The target was a DUF2383 domain-containing protein.

Target sequence: MAQNSETIEILNDLILINNDRIAGYEKAEAETQELENDLRAMFRNLADQSRAHVLDLTSHVTHLGGEPATGTMLSGKLYRIWMDIRATFTSDNRRAVLENAEMGEDAAKKAYDEALQSEELPADVRQLILSQYTSIQSAHDTIKTERDRQRDVSKYPLTT

Starting minibinder sequence: MSEETMRLIGALLAGVYLFAKAETAEERERIRREGLEAIRASPVLQAYFLEMVDILAAATAEERREVARFLSEPGRTREEFYDFVRRVLN

In silico complex, binder last:
């Protein structure tokens, strides 16, 4: 009984984090220039990844007899206003969007790392959280690579 | 990005943090007024500042404390946040 309550709280915290990821990637796609089709598609796919995370987390909350969380965190709402400020005042749209996405991923990684420190998680829940954590780490690495690749191309033009 | 714009954004973020930390409605109203004055040179930033503090004003005290804790977390200090802003806007 008490273990289910703590497990439900952890799962619900991760649902909120993923809802913030969905909203953040949707905003990132909207703030990316339309000619950047590959980057826009990447953000859309990452939002879909978080939707899949929410479905699996929700399923576990329901099976444990809990009420699944809805909505986003207050800090996430403020962060998305920050994304708007940055998009308004930046001279480098692609860099700004990718750096905002990387910062958002850091918050998600921290939330998953904190969840995994609980010693009370049932084995199946821990495995789910580990799997999602790995997926988030991969997304972070992809975003970082895209940020660095564009910067490198800019520095070494391909004209000869 | 001008140095003045970076200062104004820094003032905006400091105002948001202080607003989240404030424990009374009177203190929050003072911070709103002083924040608007500090960034008076940019009506655009004033509008974003108001949007952020209006969200915080409508939030619960627990939610405001969560935001303040997030902005002042160990290993992610206010200086690190401002340093990030400087890097981003340069």
């Amino acid at each position: 009984m008490a273990q289910n309550s703590e497990t439900i709280e952890i799962l619900n915290d991760l649902i909120l984090i993923n809802n913030d990821r969905i909203a953040g990637y949707e905003k990132a796609e909207a703030e990316t220039q339309e000619l950047e089709n590959d980057l826009r598609a990447m953000f859309r796919n990452l939002a879909d990844q978080s939707r899949a995370h929410v479905l699996d987390l929700t399923s576990h909350v329901t099976h444990l007899g809990g009420e699944p969380a809805t909505g986003t965190m207050l800090s996430g709402k403020l962060y998305r206003i920050w994304m708007d400020i940055r998009a308004t005042f930046t001279s480098d749209n692609r860099r700004a969007v990718l750096e905002n996405a990387e910062m958002g991923e850091d918050a998600a990684k921290k939330a998953y790392d904190e969840a995994l420190q609980s010693e009370e998680l049932p084995a199946d829940v821990r495995q789910l959280i580990l799997s999602q954590y790995t997926s988030i780490q991969s997304a972070h690495d992809t975003i970082k690579t895209e940020r660095d690749r564009q910067r490198d191309v800019s520095k070494y033009p391909l004209t000869t | 990005m001008s140095e003045e714009t970076m200062r104004l954004i820094g003032a905006l973020l400091a105002g948001v943090y202080l607003f989240a930390k404030a424990e009374t409605a009177e203190e929050r109203e003072r911070i709103r007024r002083e924040g608007l004055e500090a960034i008076r040179a940019s009506p655009v930033l004033q509008a974003y500042f108001l949007e952020m503090v209006d969200i915080l004003a409508a939030a619960t005290a627990e939610e405001r404390r969560e935001v303040a804790r997030f902005l002042s977390e160990p290993g992610r200090t206010r200086e690190e946040f401002y340093d990030f802003v400087r890097r981003v806007l340069n």

All structures and effects on binding reported here were computed rather than measured.

## Mutant 1: I55W

I55W probably caused a large loss of binding relative to the starting design. In binder helix 3, isoleucine had rested against target L74 and L78. With tryptophan, no reliable complex could be modelled, perhaps because the indole was too bulky to lie between the two surfaces. The starting design remained the current lead.

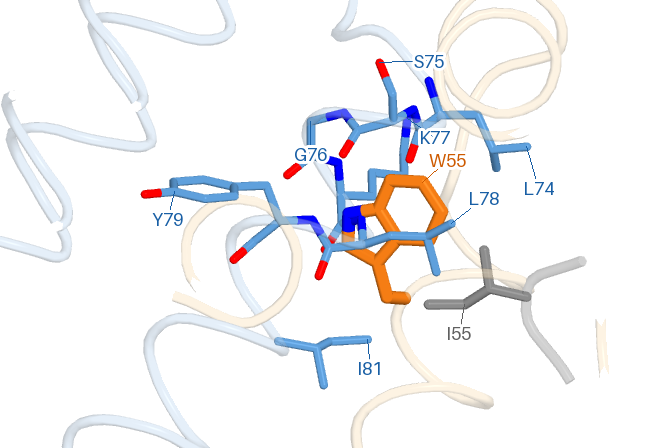
I55W overlaid on the earlier pose near target L74, K77 and L78, with the old side chain gray, the new one orange and target residues blue. The close-ups each come from a single predicted structure, whose polar contacts are dashed; a bond that most other predictions lack is treated as absent in the text.

## Mutant 2: A14H

The A14H mutant was predicted to bind more strongly and became the current lead. Neither residue at this helix 1 position touched the target consistently, although nearby binder I9 gained a contact with target I85. Any benefit was presumably indirect.

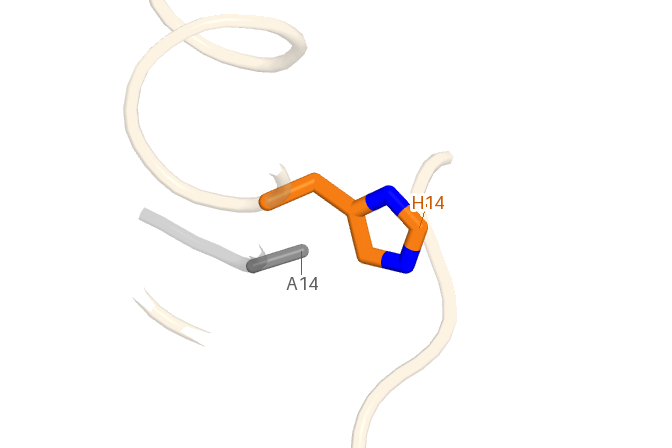
A14H, with no target residue close enough to be drawn.

## Mutant 3: M52F

M52F was compared with the current lead, and its modelled binding was judged worse. Methionine in helix 3 had contacted target L78 and I81. Phenylalanine also reached I85, but the binder shifted: its I9, L56 and V88 lost contact with target F89, L78 and W82, respectively, and its E51 approached the similarly charged target D84. The rigid ring apparently fitted less well than flexible methionine, which was retained.

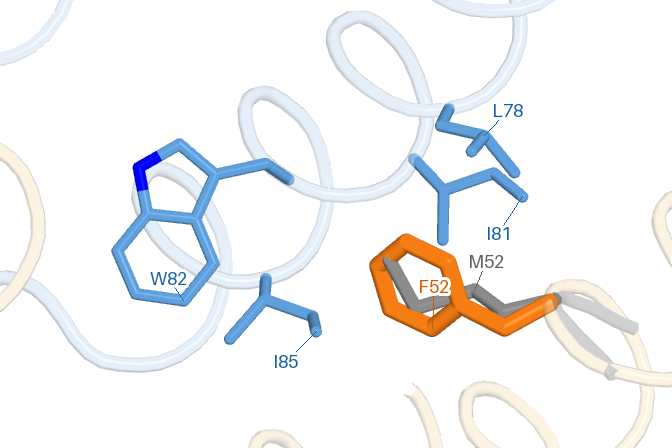
M52F beside target L78, I81, W82 and I85.

## Mutant 4: L45R and Y48F

For L45R with Y48F, the computed verdict was a severely impaired binder. In helix 3, L45 had met target F89, while Y48 lay against target I81, D84 and I85 and hydrogen-bonded to T88. The mutant could not be placed with confidence and was set aside. A charge at a nonpolar contact, the missing hydroxyl, or both could have been responsible.

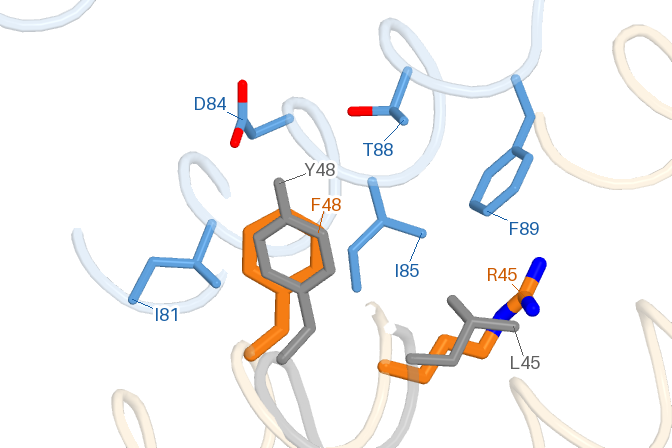
L45R and Y48F with target I81, D84, I85, T88 and F89.

## Mutant 5: M52N and V88Y

M52N with V88Y probably weakened binding greatly, and neither was kept. M52 in helix 3 had covered target L78 and I81, while V88 in helix 5 touched target W82 and formed a backbone hydrogen bond to R86. No dependable binding mode emerged. Polar asparagine may have suited the hydrophobic patch poorly, but its effect could not be separated from that of the larger tyrosine.

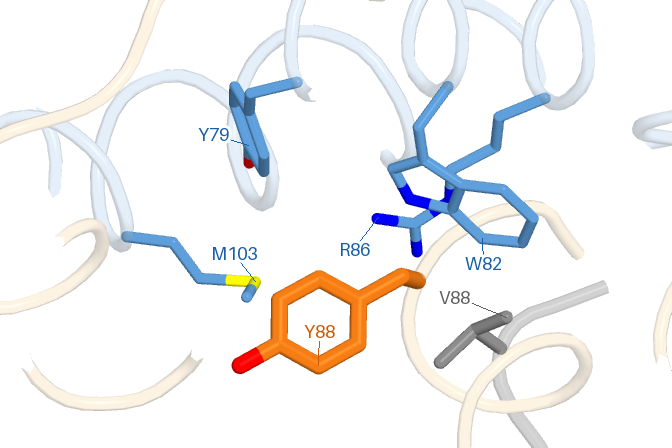
V88Y overlaid on the earlier pose near target Y79, W82, R86 and M103.

## Mutant 6: L89F

The L89F mutant was expected to bind more strongly and became the current lead. At the end of binder helix 5, phenylalanine touched the same target residues as leucine had: R86, F89 and T90. The broader ring may have covered them more fully, since aromatic faces pack well against both arginine and other rings.

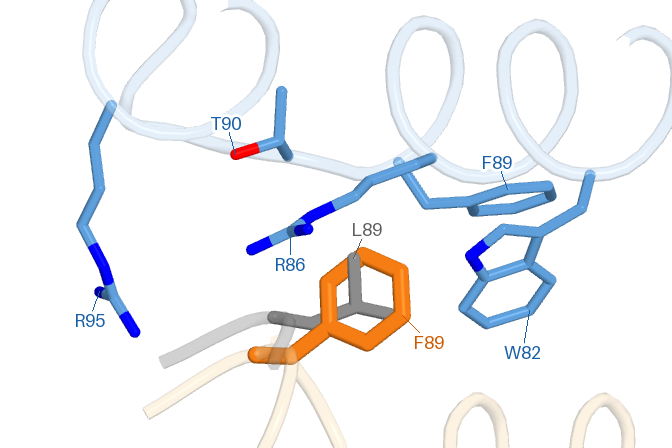
Binder L89F among target W82, R86, F89, T90 and R95.

## Mutant 7: L13Y and F84M

Against the current lead, the predicted binding of L13Y with F84M was far worse. L13 in helix 1 and F84 in helix 5 had both contacted target W82. M84 preserved its contact, but Y13 did not, and binder F89 also lost target T90. Poorer enclosure of the tryptophan was a plausible cause, although neither substitution was tested alone. Both were discarded.

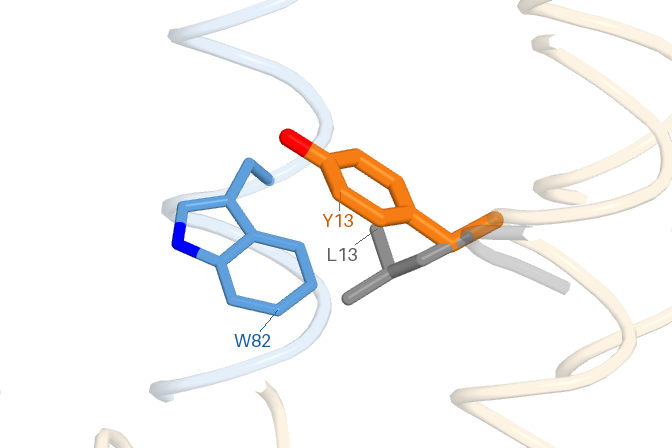
L13Y beside target W82.

## Mutant 8: Y48F and R78P

The prediction for Y48F with R78P was a greatly impaired binder, and the current lead stood. No trustworthy complex was obtained. Y48F removed the hydroxyl that had bonded to target T88, whereas R78 had no persistent target contact, though proline there could have distorted binder helix 5. Both mutants containing Y48F fared badly, which suggested a role for the hydroxyl without isolating it.

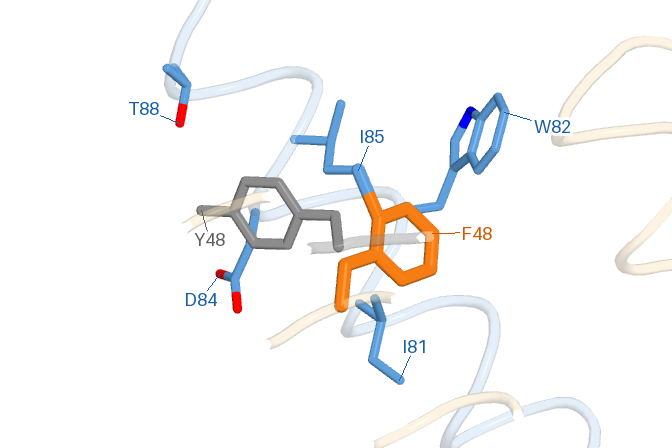
Y48F with target I81, D84, I85 and T88.

## Mutant 9: M1P and A59G

M1P with A59G gave a probable improvement in binding, and the pair entered the current lead. These loop positions had contacted target F89 and L74, respectively, but now only grazed them. Binder I55 gained target K77, binder E63 gained L74, and binder V67 exchanged L74 for S75. Altered loop geometry may have let helices 3 and 4 settle differently, but neither substitution could be credited alone.

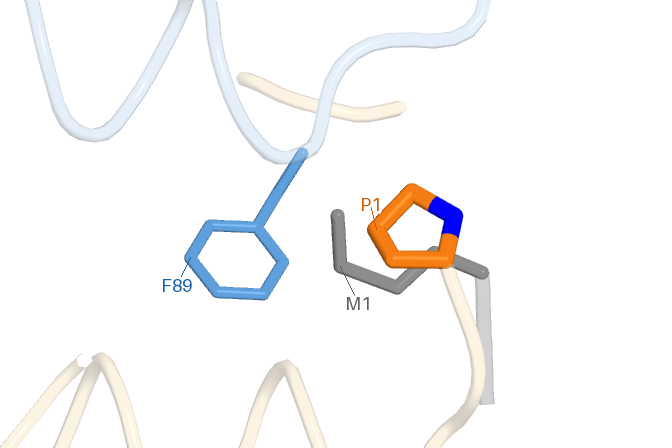
M1P near target F89.

## Mutant 10: I55V

The I55V mutant was predicted to bind about as strongly as the current lead and was not carried forward. Valine preserved the helix 3 contacts with target L74, K77 and L78. Together with I55W, this suggested that the site accepted a smaller branched side chain much more readily than a large ring.

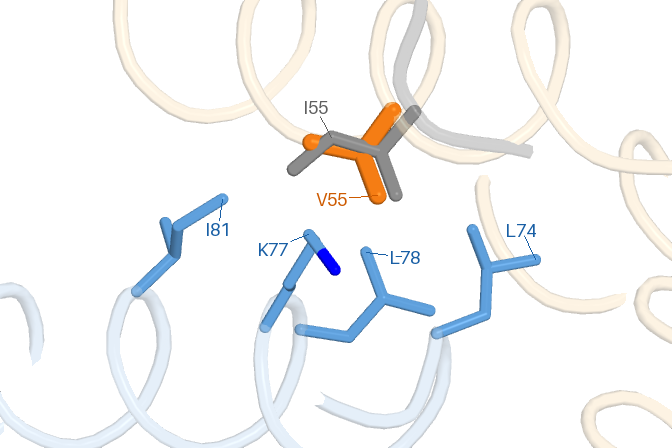
I55V beside target L74, K77, L78 and I81.

## Mutant 11: E51V

When E51V was assessed against the current lead, its computed binding was far worse. Glutamate in helix 3 had leaned on target I81, and the valine mutant had no well-defined placement. That contact did not explain so large a loss, although valine's shorter reach or lower helix propensity may have contributed. E51 was retained.

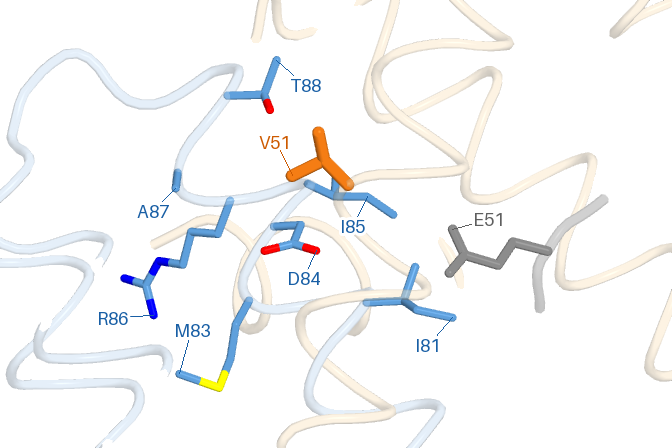
E51V overlaid on the earlier pose near target I81, D84 and I85.

## Mutant 12: E63Y

For E63Y, the modelled verdict was a much weaker binder, so glutamate stayed. E63 in helix 4 had touched target L74, but with tyrosine the arrangement of the complex became uncertain. Added bulk or lost charge might have mattered, and the contacts could not distinguish the two.

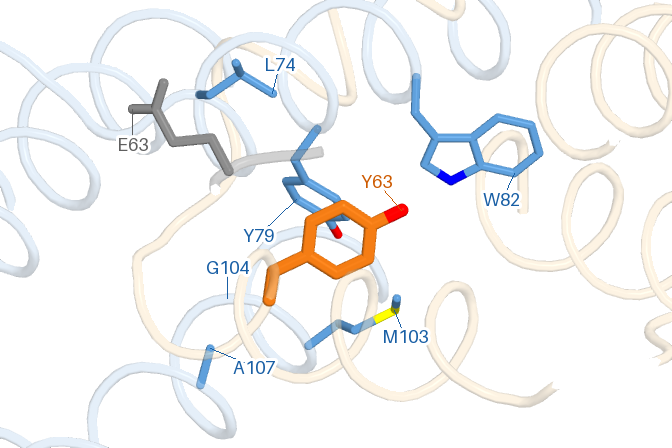
E63Y overlaid on the earlier pose with target L74, Y79, W82 and M103.

## Mutant 13: F70K

F70K probably made little difference to binding and was not adopted. Phenylalanine in helix 4 had rested on target S75, and lysine kept that contact while adding a hydrogen bond to it. The new bond may merely have replaced bonds to water or offset the loss of the ring.

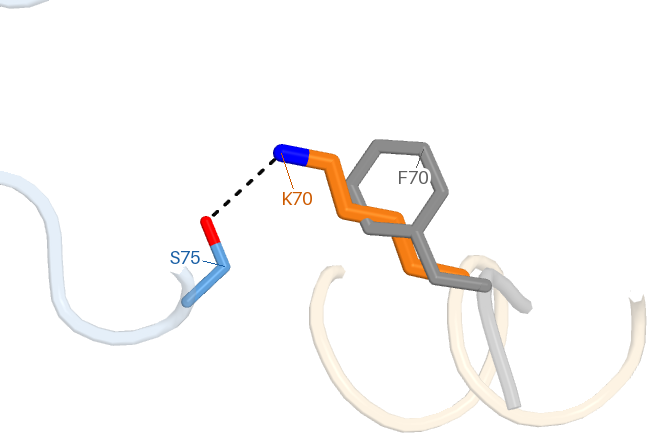
F70K beside target S75.

## Mutant 14: V88Y

The V88Y mutant was predicted to bind less strongly, leaving the current lead unchanged. Valine in helix 5 had contacted target W82 and R86, with backbone hydrogen bonds to R86 and R95. Tyrosine kept the packing and hydrogen-bonded to target W82, R86 and N100, but those backbone bonds disappeared, as did the one from binder N90 to target R95. Binder F84 and V67 also lost target W82 and S75, respectively, while binder I55 gained I81. The new bonds apparently did not compensate for disturbing the binder's C-terminal end.

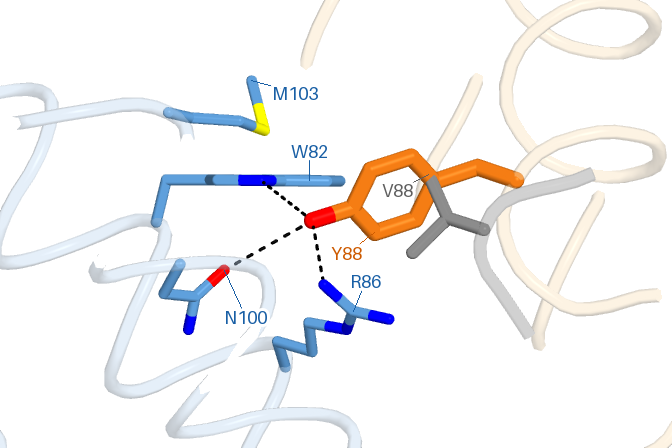
V88Y among target W82, R86, N100 and M103.

## Mutant 15: L45Y

L45Y was weighed against the current lead, and its predicted binding was far worse. In helix 3, leucine's contact with target F89 gave way to a hydrogen bond from tyrosine to target T88, while binder Y48 lost its own bond to T88. Binder V44 and V67 lost target F89 and S75, respectively, although binder P1 gained F89. Tyrosine seemed to have taken its neighbour's partner at the expense of hydrophobic packing, and it was not kept.

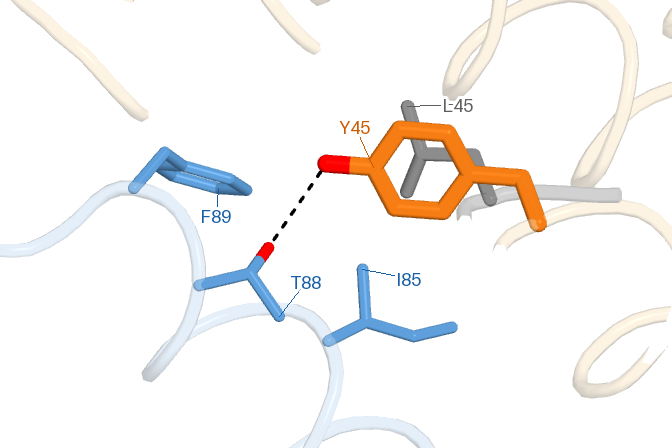
L45Y beside target I85, T88 and F89.

## Final design and target preferences

The best design was mutant 9, which carried M1P, A14H, A59G and L89F. It had a confidently modelled interface and was predicted to bind far better than the starting design.

Final sequence: PSEETMRLIGALLHGVYLFAKAETAEERERIRREGLEAIRASPVLQAYFLEMVDILAAGTAEERREVARFLSEPGRTREEFYDFVRRVFN

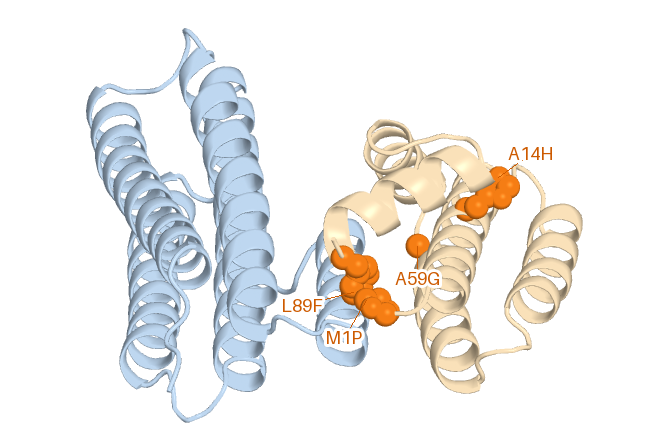
The final complex, with the target pale blue, the binder pale orange and side chains differing from the start as orange spheres.

The predictions favored a largely hydrophobic binder surface along the target's helical stretch from L74 to F89. Binder M52, I55, L56 and V67 surrounded target L78, with flexible methionine preferred at 52 and a compact branched residue at 55. Binder I9, L13, F84 and V88 enclosed target W82, and binder L12 met I85. Target F89 was covered by binder T5, I9, V44, L45 and position 89, where phenylalanine outperformed leucine.

The favored polar contacts were the bond from binder Y48 to target T88 and those from the binder's C-terminal backbone to target R86 and R95. On the binder, the predictions also supported glutamate at 51 and 63, histidine at 14, and P1 together with G59, while position 70 accepted phenylalanine or lysine. They argued against introducing aromatic rings at 45, 52, 55, 63 or 88, and against gaining hydrogen bonds at the cost of established packing and backbone contacts.